Engineer: The surface this nanobody covers on a bacterial acyl carrier protein is a helix with greasy and acidic side chains, plus the extended stretch beside it. Both chains are numbered sequentially, with no antibody scheme.

Target: MKNYICEIFAHNVGLSPSEIFENDLTLSEIIAHSDNLHNSIDLMEVFAKTANIIEKEYGVNVRLPAFSLDTPISKVLEVFLLETQKV

Starting binder: QVQLQESGGGLVQPGGSLRLSCAASGRLFGNLIGSWFRQAPGKEREFVAVADLGNDLAFYADSVQGRFTVSRDDAKNTVYLQMNSLKPEDTAVYYCAIRVIYDDGTRYDYWGQGTQVTVSS

A model of the two together, with the target as the first chain:
Amino acid sequence: MKNYICEIFAHNVGLSPSEIFENDLTLSEIIAHSDNLHNSIDLMEVFAKTANIIEKEYGVNVRLPAFSLDTPISKVLEVFLLETQKV
Amino acid sequence: QVQLQESGGGLVQPGGSLRLSCAASGRLFGNLIGSWFRQAPGKEREFVAVADLGNDLAFYADSVQGRFTVSRDDAKNTVYLQMNSLKPEDTAVYYCAIRVIYDDGTRYDYWGQGTQVTVSS
């Protein structure tokens, strides 16, 4: 589950998993490093797509708390994983 | 062409609350992402909040996290920004934006004209 979610997210932001997760980039840093993302709206679109894929493949309803853009990606994905484990 | 209009701004004391509304002049179809930005005098426009209007996912600027909440009224294509525990540094013109995403991946961004929020004792 964790590696799959990480691969989906990395693919959707147009960065490698190592670029994102070895450096534990914040949401704002992901926007800055991605050629595909130009603002927080683009980032929200990626997270919405990722959640939709997970909901379709695992039959879960992903509900995430609000995050600040300074939040490291590790914390965001930790919550993502916890939501998928509740079902 | 669809236009967005913000409302609900005004003068409020520190610690007070306001709810901003962002209403579309026509119907918007597709997947909607609602967002809010603000611009204080002499400063650049800054991000406040963004939400996928089809689920509960939202991101907030650090300065407003825990105080501001984005929501929607599905029946009216209206996006809200609930602002609690307001501070003088929240004083700005607030702008809403809605991105419409169609099934073919086409996107359109609509912007409002802004509403003034002033937090002063």

Analyst: Every structure and effect here is a computer prediction, not a measurement. The binder's CDR2 region covers target Met44 and Phe47 and pairs backbones with target Phe67, while CDR3 meets target Asp42 and Glu45.

Engineer: In the binder, Phe59 rests on target Leu27, Leu43, Met44, Phe47, Phe67 and Leu69. How does p.Phe59Ile alter the interaction?

Analyst: The predicted interaction is essentially unaltered, so the parent, our best design so far, stays. Ile59 keeps those contacts except Phe67, and binder Asp62 gains a hydrogen bond to target Leu69's backbone. This greasy pocket apparently needs no aromatic ring.

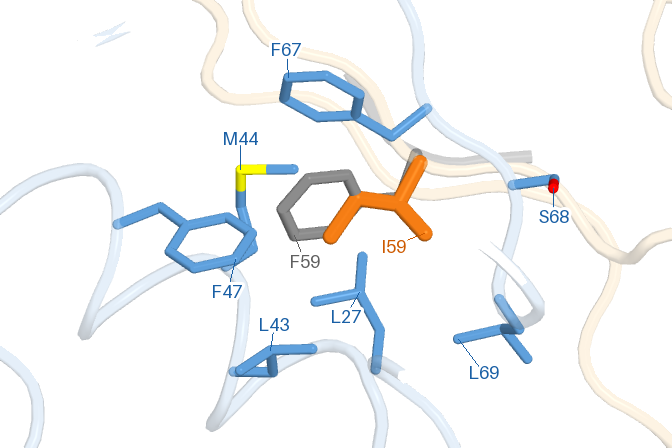
Position 59 with p.Phe59Ile, old side chain gray and new orange, among blue target residues including Leu43, Phe47 and Leu69. In every panel, a dashed line is a polar contact in that particular model; the description keeps to bonds found in a majority of the models.

Engineer: Binder Arg99, in CDR3, touches target Ile41 and forms salt bridges with Asp42 and Glu45. Does p.Arg99Phe hurt binding?

Analyst: Yes, predicted binding suffers. No reliable pose emerges, plausibly because a neutral ring cannot pair with those acids.

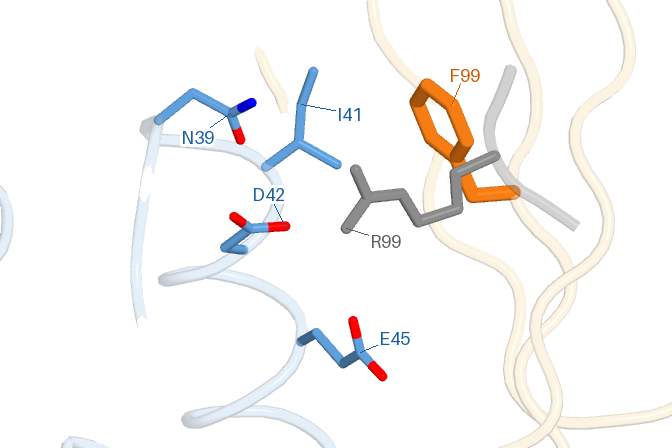
The p.Arg99Phe edit beside target Ile41, Asp42 and Glu45.

Engineer: Predict the outcome of p.Leu32Ile, p.Asp52Asn and p.Arg107Ser together. Binder Leu32 has no steady contact, Asp52 meets target Met44 and Ala48, and Arg107 forms a salt bridge with target Glu45.

Analyst: Complex formation is predicted to be favoured, making this the parent. Ile32 stays unengaged, Asn52 keeps only Met44, and Ser107 grazes Glu45. Binder Asp56 gains a salt bridge to target Arg63, binder Leu57 reaches target Phe67, and binder Gly105's backbone hydrogen-bonds to target Lys49. Removing a charge beside greasy Met44 may help, but no edit is isolated.

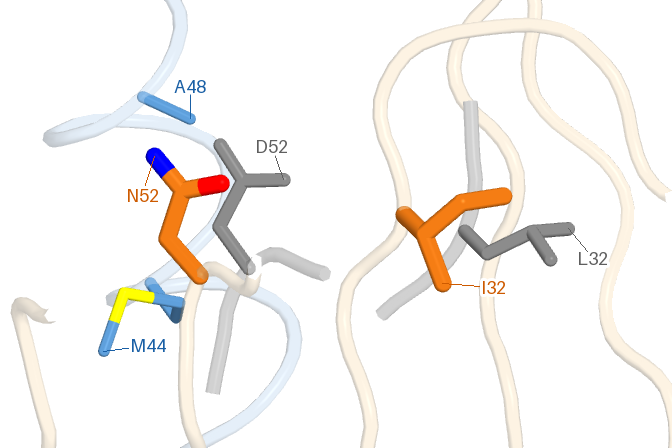
The p.Asp52Asn and p.Leu32Ile edits, with target Met44 and Ala48.

Engineer: Binder Arg99 still pairs with both target acids. Does p.Arg99Lys bind better or worse than the parent?

Analyst: Worse, by prediction. Lys99 touches target Ile41 but makes neither salt bridge, and binder Gly105's bond goes too. Charge alone seems insufficient without arginine's longer, forked tip.

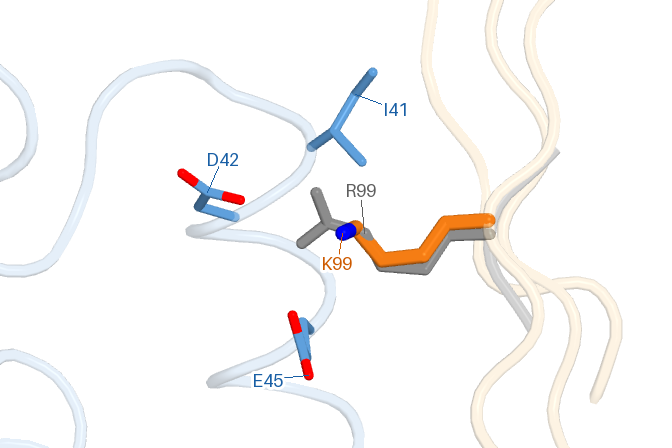
The p.Arg99Lys edit with target Ile41, Asp42 and Glu45.

Engineer: Binder Val50, in CDR2, sits against target Ser40, Ile41 and Met44. Does p.Val50Trp weaken or strengthen binding?

Analyst: It greatly weakens predicted binding, leaving no dependable pose. Tryptophan is probably too bulky for this spot against the helix.

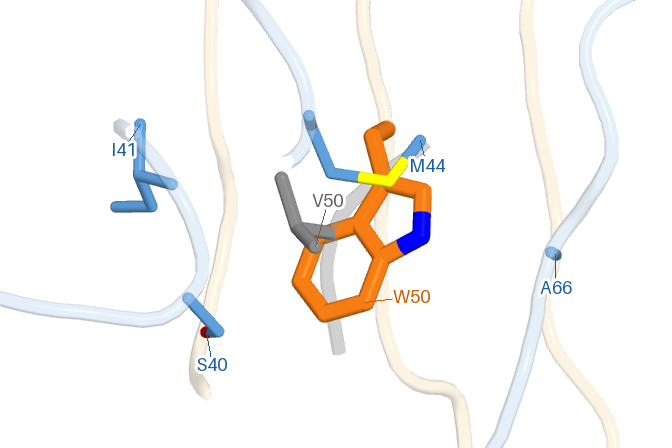
The p.Val50Trp edit near target Ser40, Ile41 and Met44.

Engineer: How does p.Arg99Tyr, replacing the binder's partner for target Asp42 and Glu45, alter the interaction?

Analyst: The predicted interaction is sharply diminished, with no trustworthy pose. A hydroxyl on the ring seems no substitute for the salt bridges.

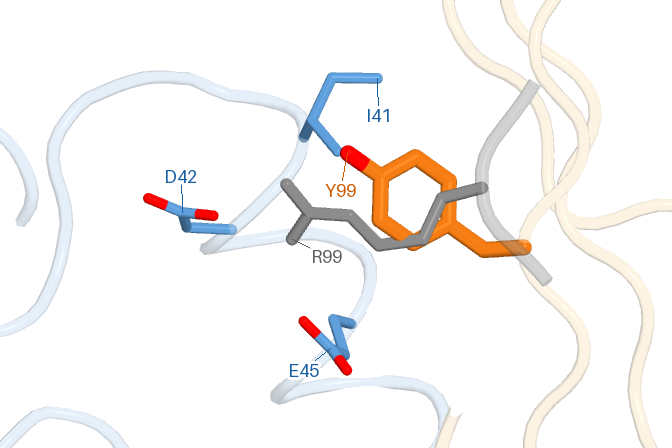
The p.Arg99Tyr edit beside target Ile41, Asp42 and Glu45.

Engineer: That arginine also leans on target Ile41. Does p.Arg99Leu hurt?

Analyst: Yes, modelled binding suffers. Leu99 touches target Ile41 and Glu45, and binder Ser107 hydrogen-bonds to Glu45, but this apparently cannot repay the lost charge pairing.

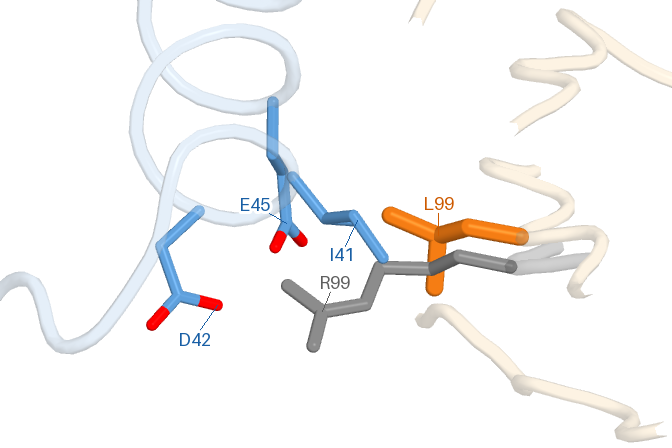
The p.Arg99Leu edit with target Ile41, Asp42 and Glu45.

Engineer: Binder Ser35, in CDR1, touches target Ile41. What does p.Ser35Val do to complex formation?

Analyst: It is predicted to be disfavoured. Val35 still meets Ile41, but binder Val50 loses that contact and binder Gly105 its bond to target Lys49. The added bulk may nudge the helix away.

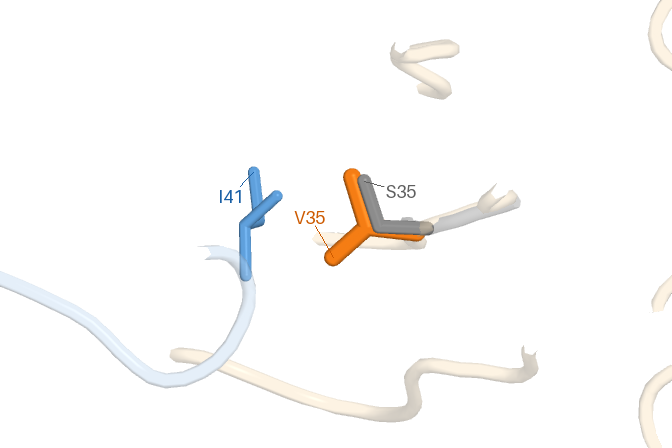
The p.Ser35Val edit next to target Ile41.

Engineer: Binder Leu57, in CDR2, lies on target Met44, Phe47, Leu64 and Phe67. Is p.Leu57Met better or worse?

Analyst: Better; predicted binding improves, and this becomes the parent. Met57 keeps those contacts and adds a backbone hydrogen bond with Leu64. An unbranched, flexible side chain may let the backbones settle closer.

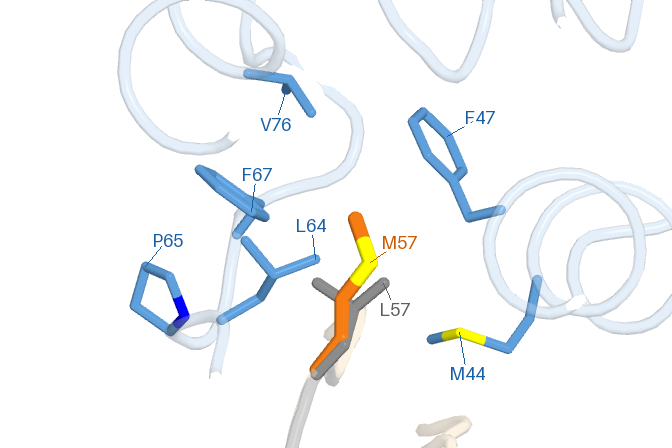
The p.Leu57Met edit among target Met44, Phe47, Leu64 and Phe67.

Engineer: Binder Ala58 touches target Ala66 and pairs backbones with Phe67, binder Arg99 holds the acids, and binder Gly105 bonds to target Lys49. Do p.Ala58Gln, p.Arg99Ser and p.Gly105Tyr together weaken or strengthen binding?

Analyst: They weaken it severely in the prediction, and no credible pose remains. Losing arginine is a likely contributor, though the other edits may share the blame.

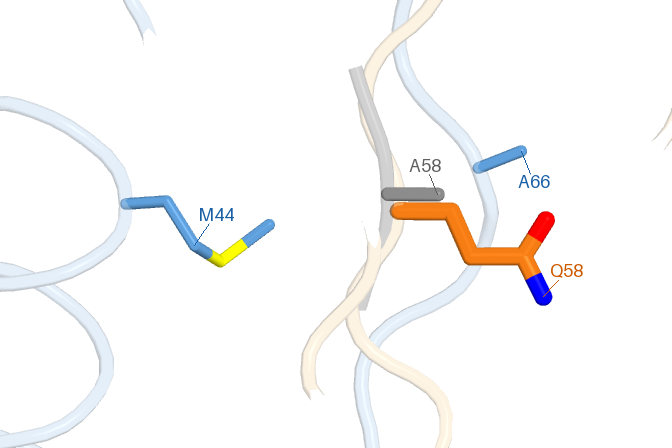
The p.Ala58Gln edit with target Met44 and Ala66.

Engineer: Binder Asn31, in CDR1, only brushes target Asn52. How does p.Asn31Arg alter the interaction?

Analyst: The predicted interaction is about the same, and the parent stays. Arg31 merely skims target Lys49 and Asn52, so it seems too peripheral to matter.

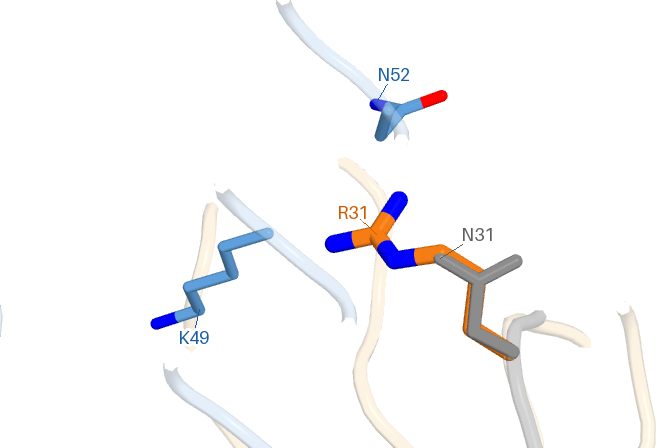
The p.Asn31Arg edit near target Lys49 and Asn52.

Engineer: Binder Val50 contacts target Ser40, Ile41 and Met44, and binder Arg99 the neighbouring acids. Does combining p.Val50Ile and p.Arg99Leu hurt?

Analyst: Yes, predicted binding suffers badly. Ile50 loses Ser40, Leu99 touches only Ile41, and binder Ile33 loses target Glu45. Leu99 alone cost less on an earlier parent, hinting that Ile50 adds to the damage.

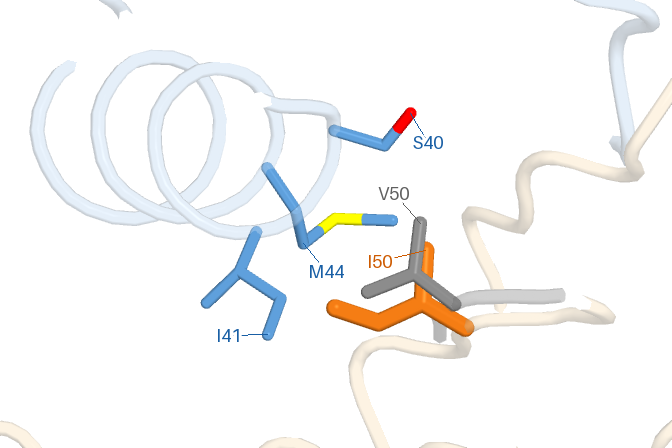
The p.Val50Ile edit against target Ser40, Ile41 and Met44.

Engineer: Predict the outcome of p.Asn31Ser with p.Arg99Met, changing the binder's light touch on target Asn52 and its salt bridges to Asp42 and Glu45.

Analyst: Complex formation is predicted to be strongly disfavoured. Ser31 hydrogen-bonds to target Asn52, and Met99 rests on Ile41 and Glu45. Binder Ile101 reaches target Lys49, and binder Ser107 bonds to Glu45. The missing salt bridges probably outweigh these additions.

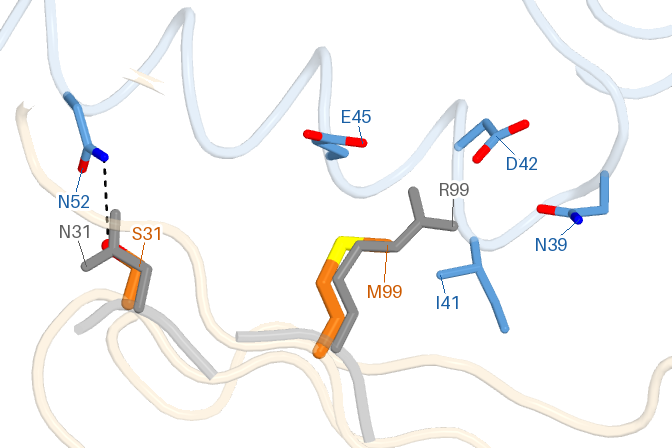
The p.Arg99Met and p.Asn31Ser edits with target Asp42, Glu45 and Asn52.

Engineer: Binder Asn52 touches target Met44, binder Gly54 grazes target Arg63, and binder Gly105 bonds to target Lys49. Are p.Asn52Leu, p.Gly54Leu and p.Gly105Ile together better or worse?

Analyst: Far worse, by prediction. Leu52 adds target Ala48, but Leu54 and Ile105 make no lasting contact, and binder Met57 loses target Phe67. Bulky replacements for glycine may distort the loops, though no single cause is established.

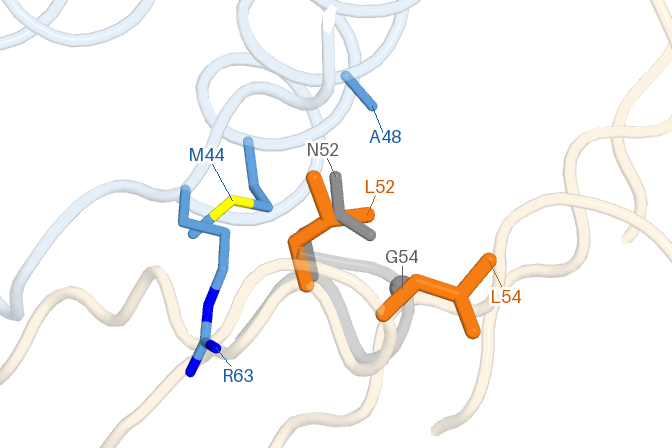
The p.Asn52Leu and p.Gly54Leu edits with target Met44, Ala48 and Arg63.

Engineer: Binder Ile32 has no steady target contact. Does p.Ile32Thr weaken or strengthen binding?

Analyst: Neither; predicted binding is steady, and the parent stays. Thr32 is equally uninvolved, which probably explains the tolerance.

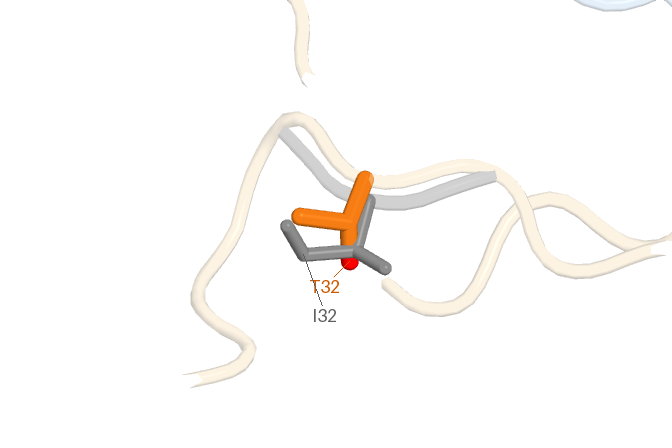
The p.Ile32Thr edit, with no target residue close enough to draw.

Engineer: Binder Asn31 brushes target Asn52, and binder Phe59 fills the greasy pocket. How do p.Asn31Asp and p.Phe59Trp together alter the interaction?

Analyst: The predicted interaction is diminished. Asp31 hydrogen-bonds to target Asn52 and Trp59 adds target Ser40 to the pocket contacts, but binder Met57 loses target Phe67. The larger ring may crowd its neighbour, or the new charge may be unwelcome.

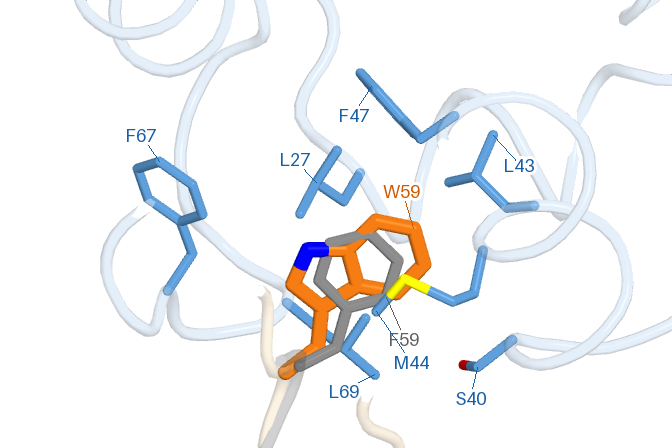
The p.Phe59Trp edit among target Ser40, Met44, Phe47 and Phe67.

Engineer: Binder Gly54 grazes target Arg63, and Phe59 occupies that same pocket. Does p.Gly54Ala with p.Phe59Ile hurt?

Analyst: No, it is predicted to help, giving a new parent. Ala54 has no steady contact, and Ile59 keeps the pocket except target Phe67. Binder Asp62 now touches target Asp70 and bonds to its backbone, while binder Met57 loses its backbone bond to target Leu64. Ile59 alone was neutral earlier, so alanine may steady the loop, or the combination may matter.

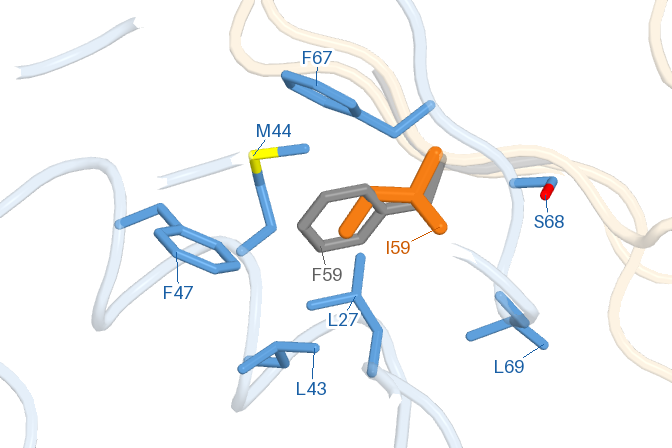
The p.Phe59Ile edit among target Leu27, Leu43, Phe47 and Leu69.

Engineer: Binder Asp56 forms a salt bridge with target Arg63, Ile59 sits in the pocket, and Ser107 skims target Glu45. What do p.Asp56Tyr, p.Ile59Pro and p.Ser107Leu together do to complex formation?

Analyst: It is predicted to be heavily disfavoured, without a convincing pose. Proline could disrupt the strand that pairs with the target's backbone, but the edits cannot be separated.

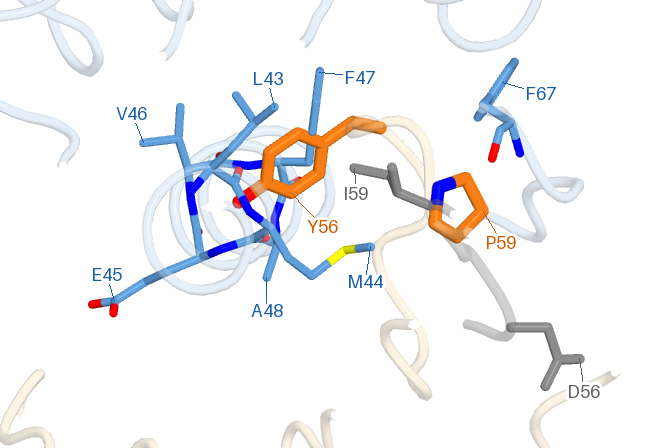
The p.Ile59Pro and p.Asp56Tyr edits laid onto the parent's pose, with target Leu43, Met44, Phe47 and Phe67.

Engineer: Binder Asp56 still pairs with target Arg63. Is p.Asp56Asn better or worse?

Analyst: Better; predicted binding improves, and the edit is kept. Asn56 gives up the salt bridge and only brushes target Arg63, Leu64 and Pro65. Nearby, binder Ala54's backbone bonds to Arg63, and binder Asn55 pairs backbones with Leu64. Those bonds, or less negative charge facing an acidic target, may explain the gain.

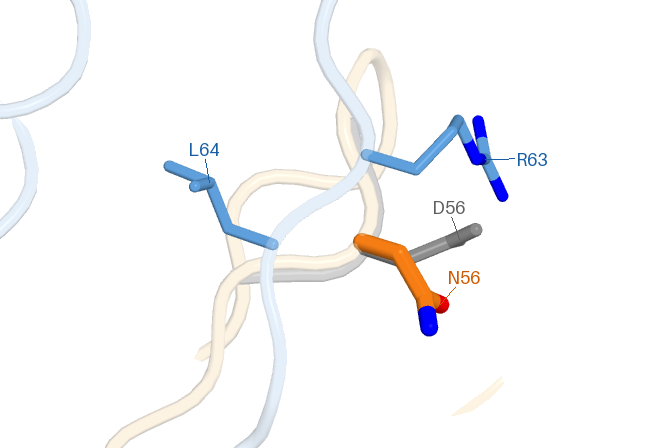
The p.Asp56Asn edit beside target Arg63 and Leu64.

Engineer: Which design is best overall?

Analyst: That one, with a confidently modelled interface and far better predicted binding than the start. It carries p.Leu32Ile, p.Asp52Asn, p.Gly54Ala, p.Asp56Asn, p.Leu57Met, p.Phe59Ile and p.Arg107Ser.

Final binder: QVQLQESGGGLVQPGGSLRLSCAASGRLFGNIIGSWFRQAPGKEREFVAVANLANNMAIYADSVQGRFTVSRDDAKNTVYLQMNSLKPEDTAVYYCAIRVIYDDGTSYDYWGQGTQVTVSS

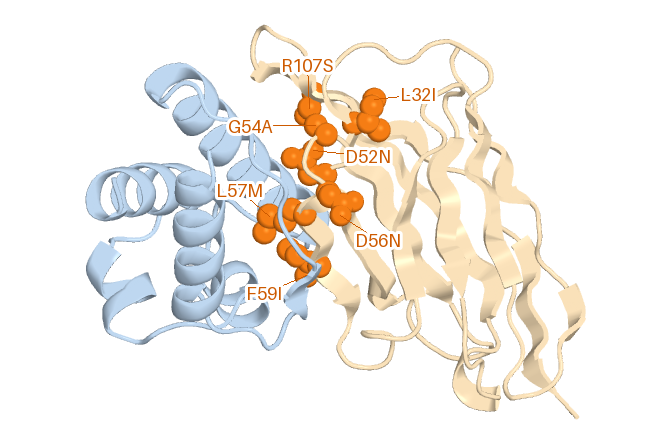
The whole final complex, target pale blue and binder pale orange, with side chains that differ from the start as orange spheres.

Engineer: What does this target want from a binder?

Analyst: The predictions favour arginine at binder position 99, facing target Asp42 and Glu45; every variant replacing it fares worse, even lysine. They favour small residues, Ser35 and Val50, against target Ile41, and moderately sized hydrophobic ones, Met57 and Ile59 or Phe59, over target Met44 and Phe47. Binder Ala58 and Tyr60 pair backbones with the target stretch around Phe67, and neutral asparagine suits position 56 despite the lost salt bridge. Positions 31 and 32 appear more forgiving. The predictions discourage added bulk at 35 and 50 and, less certainly because those edits came in groups, tryptophan or proline at 59 and large residues at 54 and 105.